The target is a DUF2513 domain-containing protein from Acidobacteriota, and the chain used here may be a single domain of it.

Target sequence: MDVYHKILARIYKDSAGQETVRVDFGEILKQEGFFPSIEQIASHMIKEGWITDSDRVHHVQITHWGIAEAKKAAKGVPDSSKAIEKDCNALVSRAKEITVMSEEFAGAPSKKKLNEIEKSISEIGKVIGRLSDNVN

Starting minibinder, 92 residues: SLFERFLEEVIDFFSGVLGLPREDVEKTLREHLSTALALREMAEFLKENEGHFKRFSGNYLKNRSKESEEKRTKVIVEVGVKQFRRHLRDNN

Predicted structure:
């Protein structure tokens, strides 16, 4: 479990899973030994959508998405490295397929072929979305 | 085009519902989403999660008022894209 998920788990525990509870993020970081990096860690966790700043200095509030993420980490969600490898292979395969489809389209254009290309690009978007979530 | 139609719908959420500058929203969205289907699905996702985005955006803008409007807009839009992609993964 990385530093961010370790700290998120503490925030989840201290908030009792409630978005309205102000959590002393600064104290958590002091206890975990990461206080000098508070701005970097806060910025990262906000950009993940897991927490928001509170109206108190060095306090945060967990979000709906942060609660969901903490619950997944607590259940020991499997390492995503195999999912990344699978999605990388799918991405390469679809890139080759689009190359062939584009050449066939250029040789004999039709709306049917263009729709097939659009569908294949949509599938790449889904693959990239999964990769974006699994790659640091 | 379908791409521009759905792009405008997503822009309308961030600008109309969350109050962010349209130019900055569009710039950031074009950096992250490139297909009509992705934009259509994102528009539906945003609508279904409006309350969560209003709370996140409201707290972020209130507590980061010293940061530039462009930077704050980029952060909020990028959180939206990230949560959308997680939604697709979780429902795939």
């Amino acid at each position: 479990m990385d530093v961010y998920h370790k700290i998120l788990a503490r925030i989840y525990k201290d908030s009792a899973g409630q978005e309205t509870v102000r959590v002393d993020f600064g104290e958590i970081l002091k206890q975990e030994g990461f206080f000098p990096s508070i701005e970097q860690i806060a910025s990262h966790m906000i950009k993940e959508g897991w927490i928001t700043d509170s109206d108190r200095v060095h306090h945060v509030q967990i979000t709906h998405w942060g609660i969901a993420e903490a619950k997944k980490a607590a259940k020991g969600v499997p390492d995503s490295s195999k999912a990344i490898e699978k999605d990388c292979n799918a991405l390469v395969s679809r890139a080759k397929e689009i190359t062939v489809m584009s050449e066939e389209f250029a040789g004999a254009p039709s709306k049917k072929k263009l729709n097939e290309i659009e569908k294949s690009i949509s599938e790449i978007g889904k693959v990239i979305g999964r990769l974006s979530d699994n790659v640091n | 085009s379908l791409f521009e139609r759905f792009l405008e719908e997503v822009i309308d959420f961030f600008s109309g519902v969350l109050g962010l500058p349209r130019e900055d929203v569009e710039k950031t969205l074009r950096e992250h989403l490139s297909t009509a289907l992705a934009l259509r699905e994102m528009a539906e996702f945003l609508k279904e999660n409006e309350g969560h985005f209003k709370r996140f955006s409201g707290n972020y803008l209130k507590n980061r008022s010293k940061e530039s409007e462009e930077k704050r807009t980029k952060v909020i839009v990028e959180v939206g894209v990230k949560q959308f992609r997680r939604h697709l993964r979780d429902n795939n």

The site includes target I46, K47 and E48 on a helix, G49 and W50 in a loop, and I51 to D53 on a strand, along with E19, H64, W65 and K72. All structures are computed, and statements about binding describe how good a predicted interface looks, with no experiment behind them.

The binder meets this surface with helices 3 and 4. From helix 3, H52, F53 and F56 gather around target W65, and Y60 rests on target I46. From helix 4, K82, Q83 and R86 engage target E48. Each step modifies the template, meaning the best design so far. Residues belong to the binder unless marked as the target's.

Step 1 makes the swaps F56H/N63M/K82P, and predicted binding is sharply reduced. In the template, F56 lies against target G49, T52 and W65, N63 hydrogen-bonds to the backbone of target D53, and K82 forms a salt bridge with target E48. The variant cannot be placed reliably. Proline may disrupt helix 4, but any of the swaps could contribute.

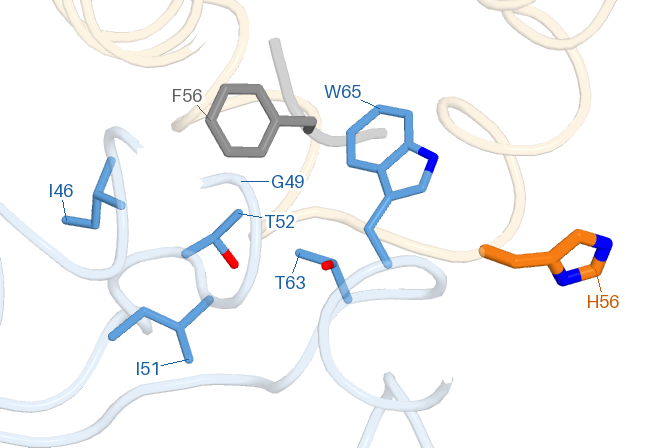
F56H overlaid on the template pose near target G49, T52 and W65, with the old side chain gray, the new one orange and target residues blue. In every panel, a dashed line is a polar contact in that particular model; the discussion ignores those that don't recur across predictions.

Step 2, F56L/R86I/R89M, is also expected to hurt badly. Again no dependable pose emerges. Position 56 gives up its aromatic ring, and isoleucine cannot reproduce the salt bridge and hydrogen bond from R86 to target E48. Either loss is a plausible cause.

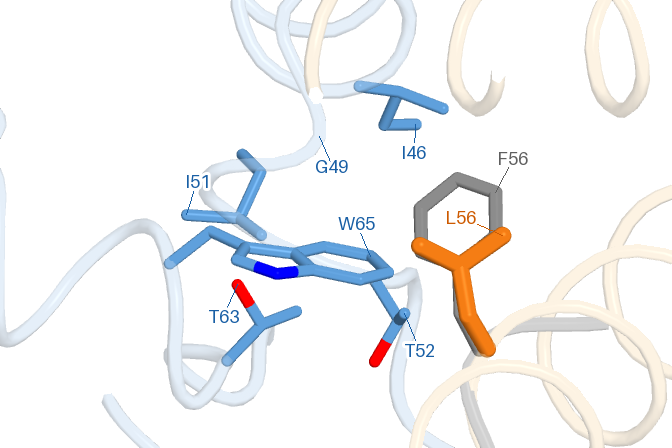
F56L overlaid on the template pose beside target I46, G49, T52 and W65.

Step 3 tries R89F alone, and predicted binding is improved. On helix 4, R89 holds a positive charge near target K72, whereas F89 leans on target E85 in a shifted pose. Relief of repulsion is a likely reason for the gain. This variant becomes the template.

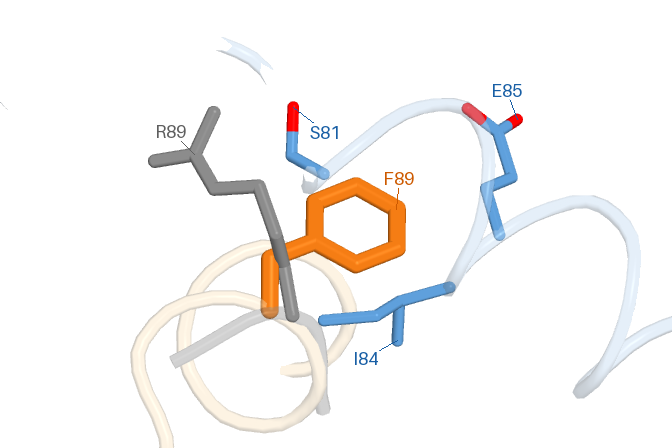
R89F near target S81, I84 and E85, with the old binder overlaid on the new pose.

With F6E/T35S in step 4, the design is predicted to bind more tightly. Neither position 6 in helix 1 nor position 35 in a loop touches the target consistently, before or after. The binder shifts and F89 leaves target E85, but the contacts do not explain the gain. Both swaps are carried forward.

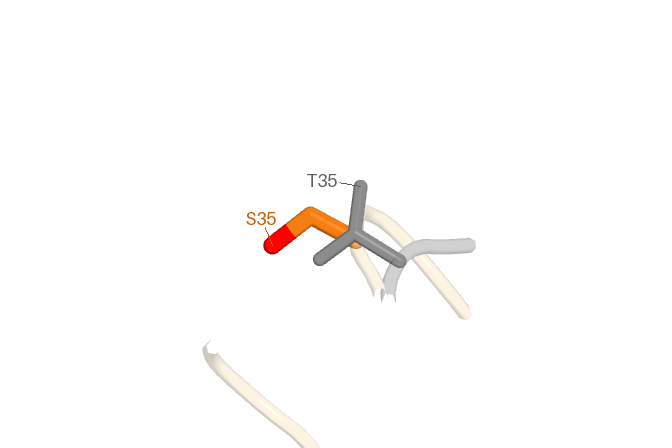
T35S with the old binder overlaid on the new pose and no target residue close enough to draw.

Step 5 introduces R85N/R86L, which greatly reduces predicted binding. In the template, these helix 4 arginines form salt bridges, R85 with target E85 and R86 with target E48. R86 also bonds to the backbone of target E48 and touches target S81. Neither replacement keeps a lasting contact, suggesting that this acidic patch favors positive partners.

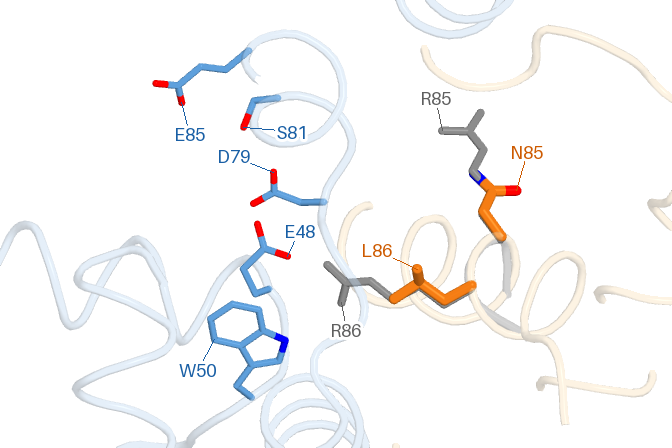
R85N and R86L beside target E48, W50, S81 and E85.

In step 6, N91D leaves predicted binding unchanged. N91, at the end of helix 4, has no regular partner, and the aspartate only grazes target N136. The swap is not kept.

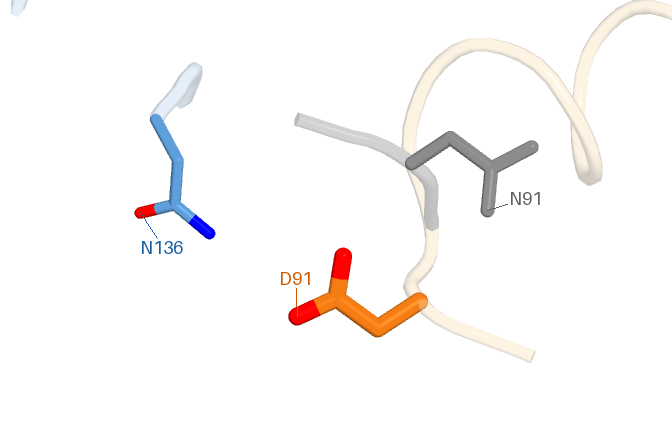
N91D near target N136, with the old binder overlaid on the new pose.

Step 7, F89H, makes no appreciable difference to predicted binding. F89 now sits against target S80, I84 and N134, and histidine gives up that packing at little apparent cost. The benefit in step 3 may therefore owe more to removing a positive charge than to adding a hydrophobic ring. The template keeps F89.

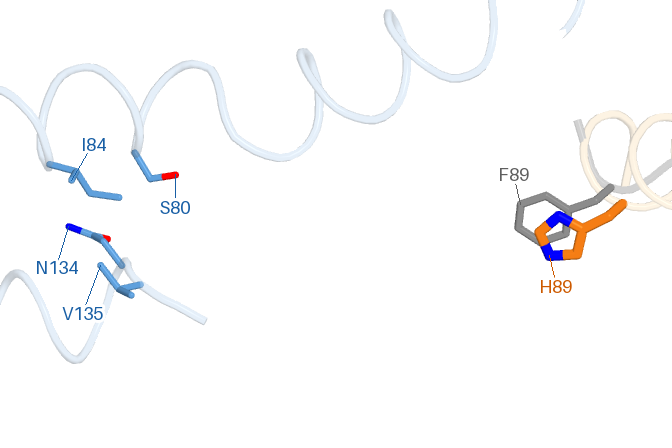
F89H with target S80, I84, N134 and V135.

The step 8 variant, H52R/R86Y, is predicted to bind much more weakly. R52 still lies against target H64 and W65, as the histidine does. Y86 hydrogen-bonds to target E48 but loses the arginine's salt bridge and its bond to the backbone. That loss is the likelier cause, although H52R is not tested separately.

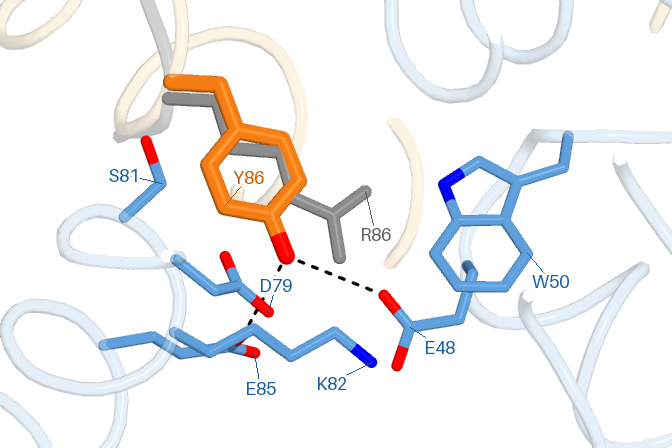
R86Y among target E48, W50, D79, S81 and E85.

Step 9 combines I11V/F53L/R55K and is expected to help. On helix 3, L53 takes over the contact with target W65, and K55 preserves the salt bridge with target E19. Position 11 in helix 1 stays off the interface. As the pose adjusts, N63 loses its bond to the backbone of target D53, and K71 approaches the similarly charged target K47. These contacts offer no clear reason for the gain, and no single swap can be credited. All three enter the template.

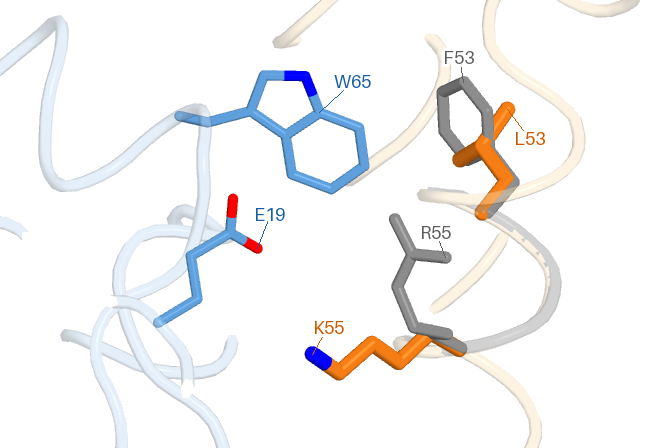
F53L and R55K near target W65 and E19, with the old binder overlaid on the new pose.

Step 10 makes E41L/L53F, and predicted binding falls steeply. The restored phenylalanine still meets target W65, while position 41 in helix 3 has no stable target contact in either form. The binder moves, breaking the bond from N59 to the backbone of target D53 and separating R86 from target W50. These indirect losses may contribute.

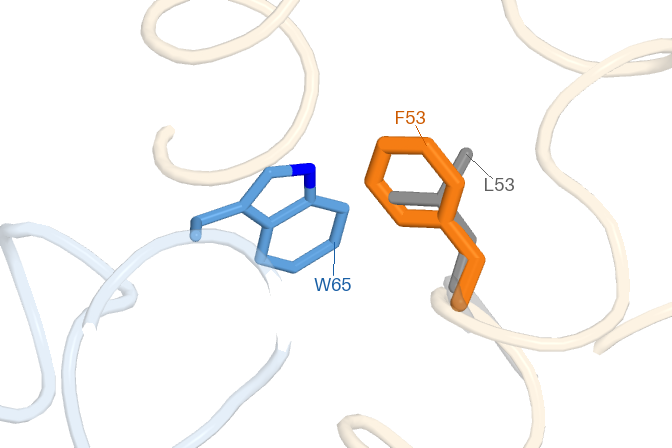
L53F against target W65.

In step 11, the single swap D90N is expected to hurt severely. D90 on helix 4 forms a salt bridge with target K72, which the neutral asparagine scarcely reaches. The pose changes, and a new contact between F89 and target A83 does not compensate. Because aspartate and asparagine are nearly the same size, the charge is probably what matters.

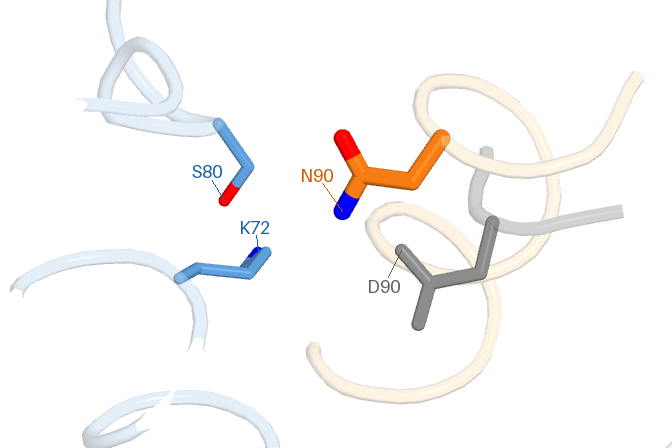
D90N with target K72 and S80.

Step 12 brings V10P/G16E/L53F, and predicted binding is reduced. Positions 10 and 16 remain off the interface, and F53 stays on target W65. In the altered pose, N63 replaces N59 in bonding to the backbone of target D53. Proline may strain helix 1, or the larger residue at 53 may fit less well.

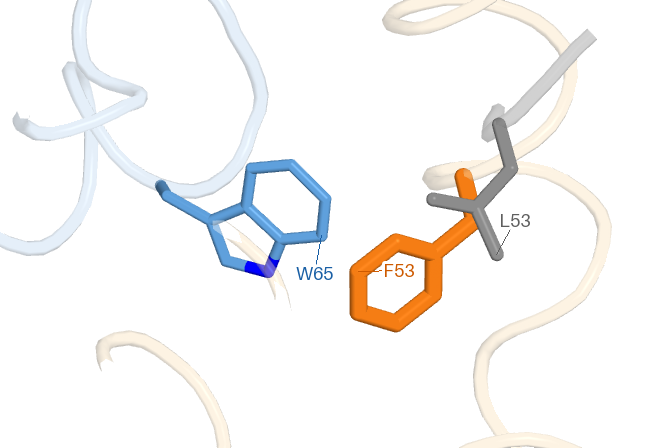
L53F next to target W65.

After P21S/L53F in step 13, the design is predicted to bind more weakly. Loop position 21 has no steady partner, contact with target W65 persists, and the backbone bond again passes from N59 to N63. The recurring losses suggest that leucine suits position 53 better, though the reversal always comes with other swaps.

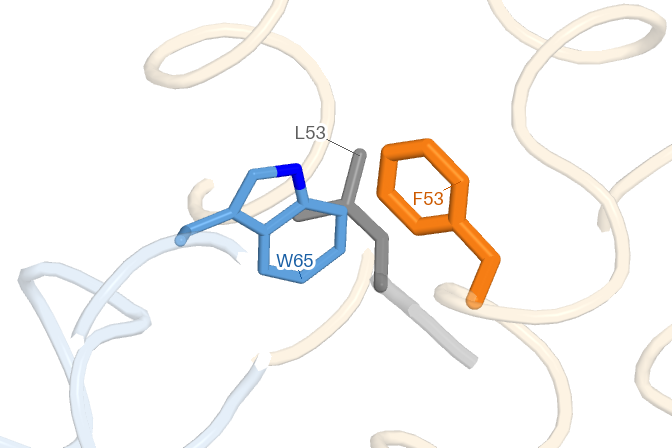
The L53F swap and target W65.

Step 14 tests Y60E, and predicted binding is greatly reduced. The tyrosine covers the hydrophobic target I46. Glutamate abandons that contact, touching target T52 and bonding to the backbone of target D53 while bringing its own negative charge close to that aspartate. Lost packing and repulsion seem to outweigh the new hydrogen bonds.

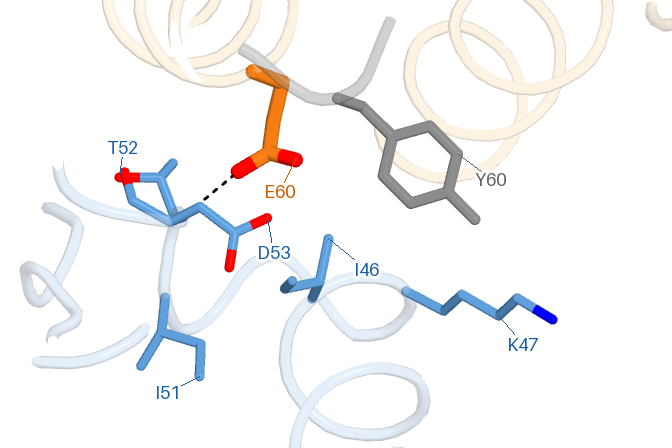
Y60E near target I46, T52 and D53.

Step 15, L53F/N59P, is predicted to weaken binding drastically. F53 remains on target W65 and P59 on target T52, but the hydrogen bond from position 59 to target D53 disappears. The pose moves, and K82 loses its bond to the backbone of target K47. Proline probably distorts helix 3, on top of any cost from L53F.

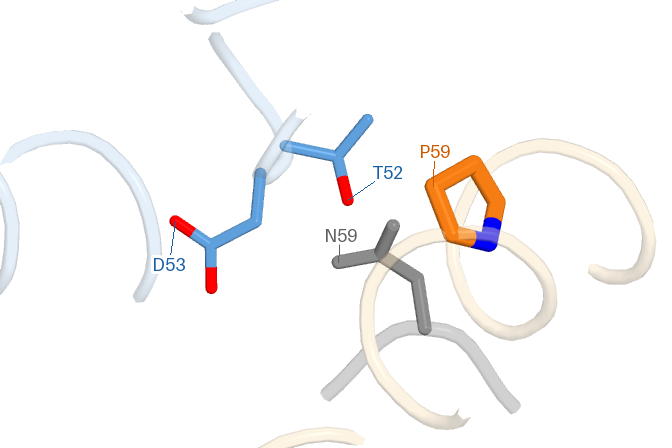
N59P beside target T52 and D53.

In step 16, L2F/A36P is expected to hurt. Neither position, one in helix 1 and one in a loop, holds a target contact before or after. The effect may be indirect, since the repositioned binder loses the K82 bond to target K47 and the R86 contact with target W50, although H52 gains a hydrogen bond to target H64.

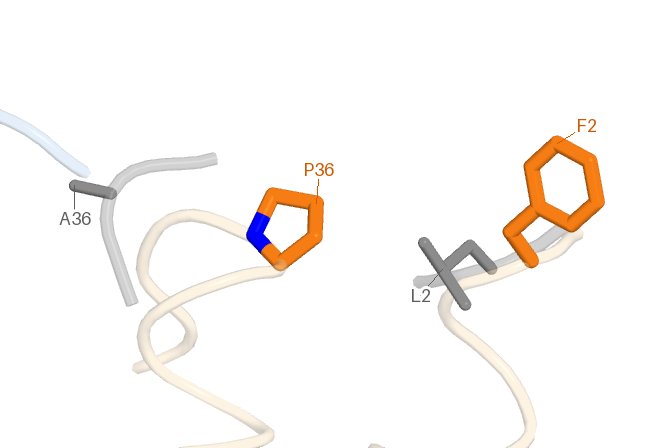
L2F and A36P with the old binder overlaid on the new pose and no target residue within drawing range.

Step 17 makes A38G/V75A, with predicted binding essentially unchanged. On helix 4, alanine still reaches target K47 as valine does, and V79 picks up target W65 as the pose shifts. Loop position 38 stays off the interface. The template is retained.

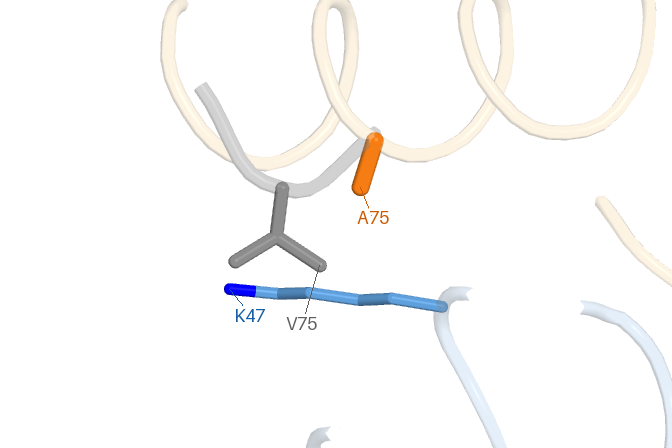
V75A against target K47.

The best design is the template from step 9. It carries F6E/I11V/T35S/F53L/R55K/R89F and is predicted to bind far more tightly than the starting minibinder, with a confidently modelled interface.

Final sequence: SLFERELEEVVDFFSGVLGLPREDVEKTLREHLSSALALREMAEFLKENEGHLKKFSGNYLKNRSKESEEKRTKVIVEVGVKQFRRHLFDNN

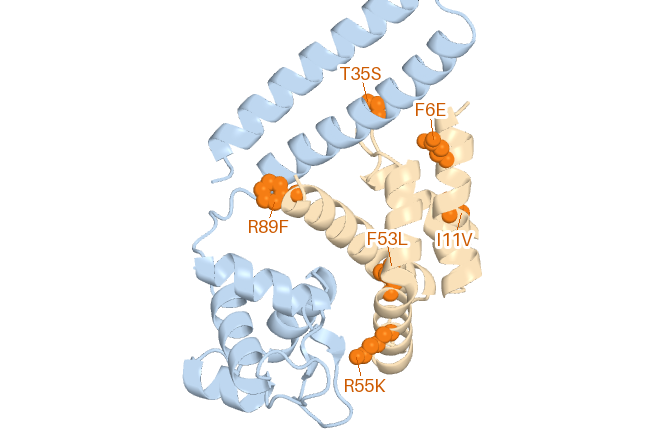
The whole final complex, with the target pale blue, the binder pale orange and side chains that differ from the start as orange spheres.

On helix 3, the predictions favor a largely hydrophobic face: H52, L53 and F56 around target W65, with F56 and Y60 covering target I46. Leucine appears preferable to phenylalanine at 53, and tyrosine is strongly preferred to glutamate at 60. Polar residues border this patch, with N59 bonding to the backbone of target D53, and the positive K55 and R64 pairing with target E19 and D53.

On helix 4, they favor complementary charges: K82 and R86 at target E48, supported by a hydrogen bond from Q83, and an acidic D90 opposite target K72. Position 89 does better uncharged than as arginine, and position 75 tolerates a smaller side chain. The evidence is most direct at 60, 89 and 90, where single swaps isolate the effect, while the case for L53, F56 and R86 rests on combined swaps. The predictions argue against replacing R86, neutralizing D90, placing an acid beside target D53, and putting proline into the helices.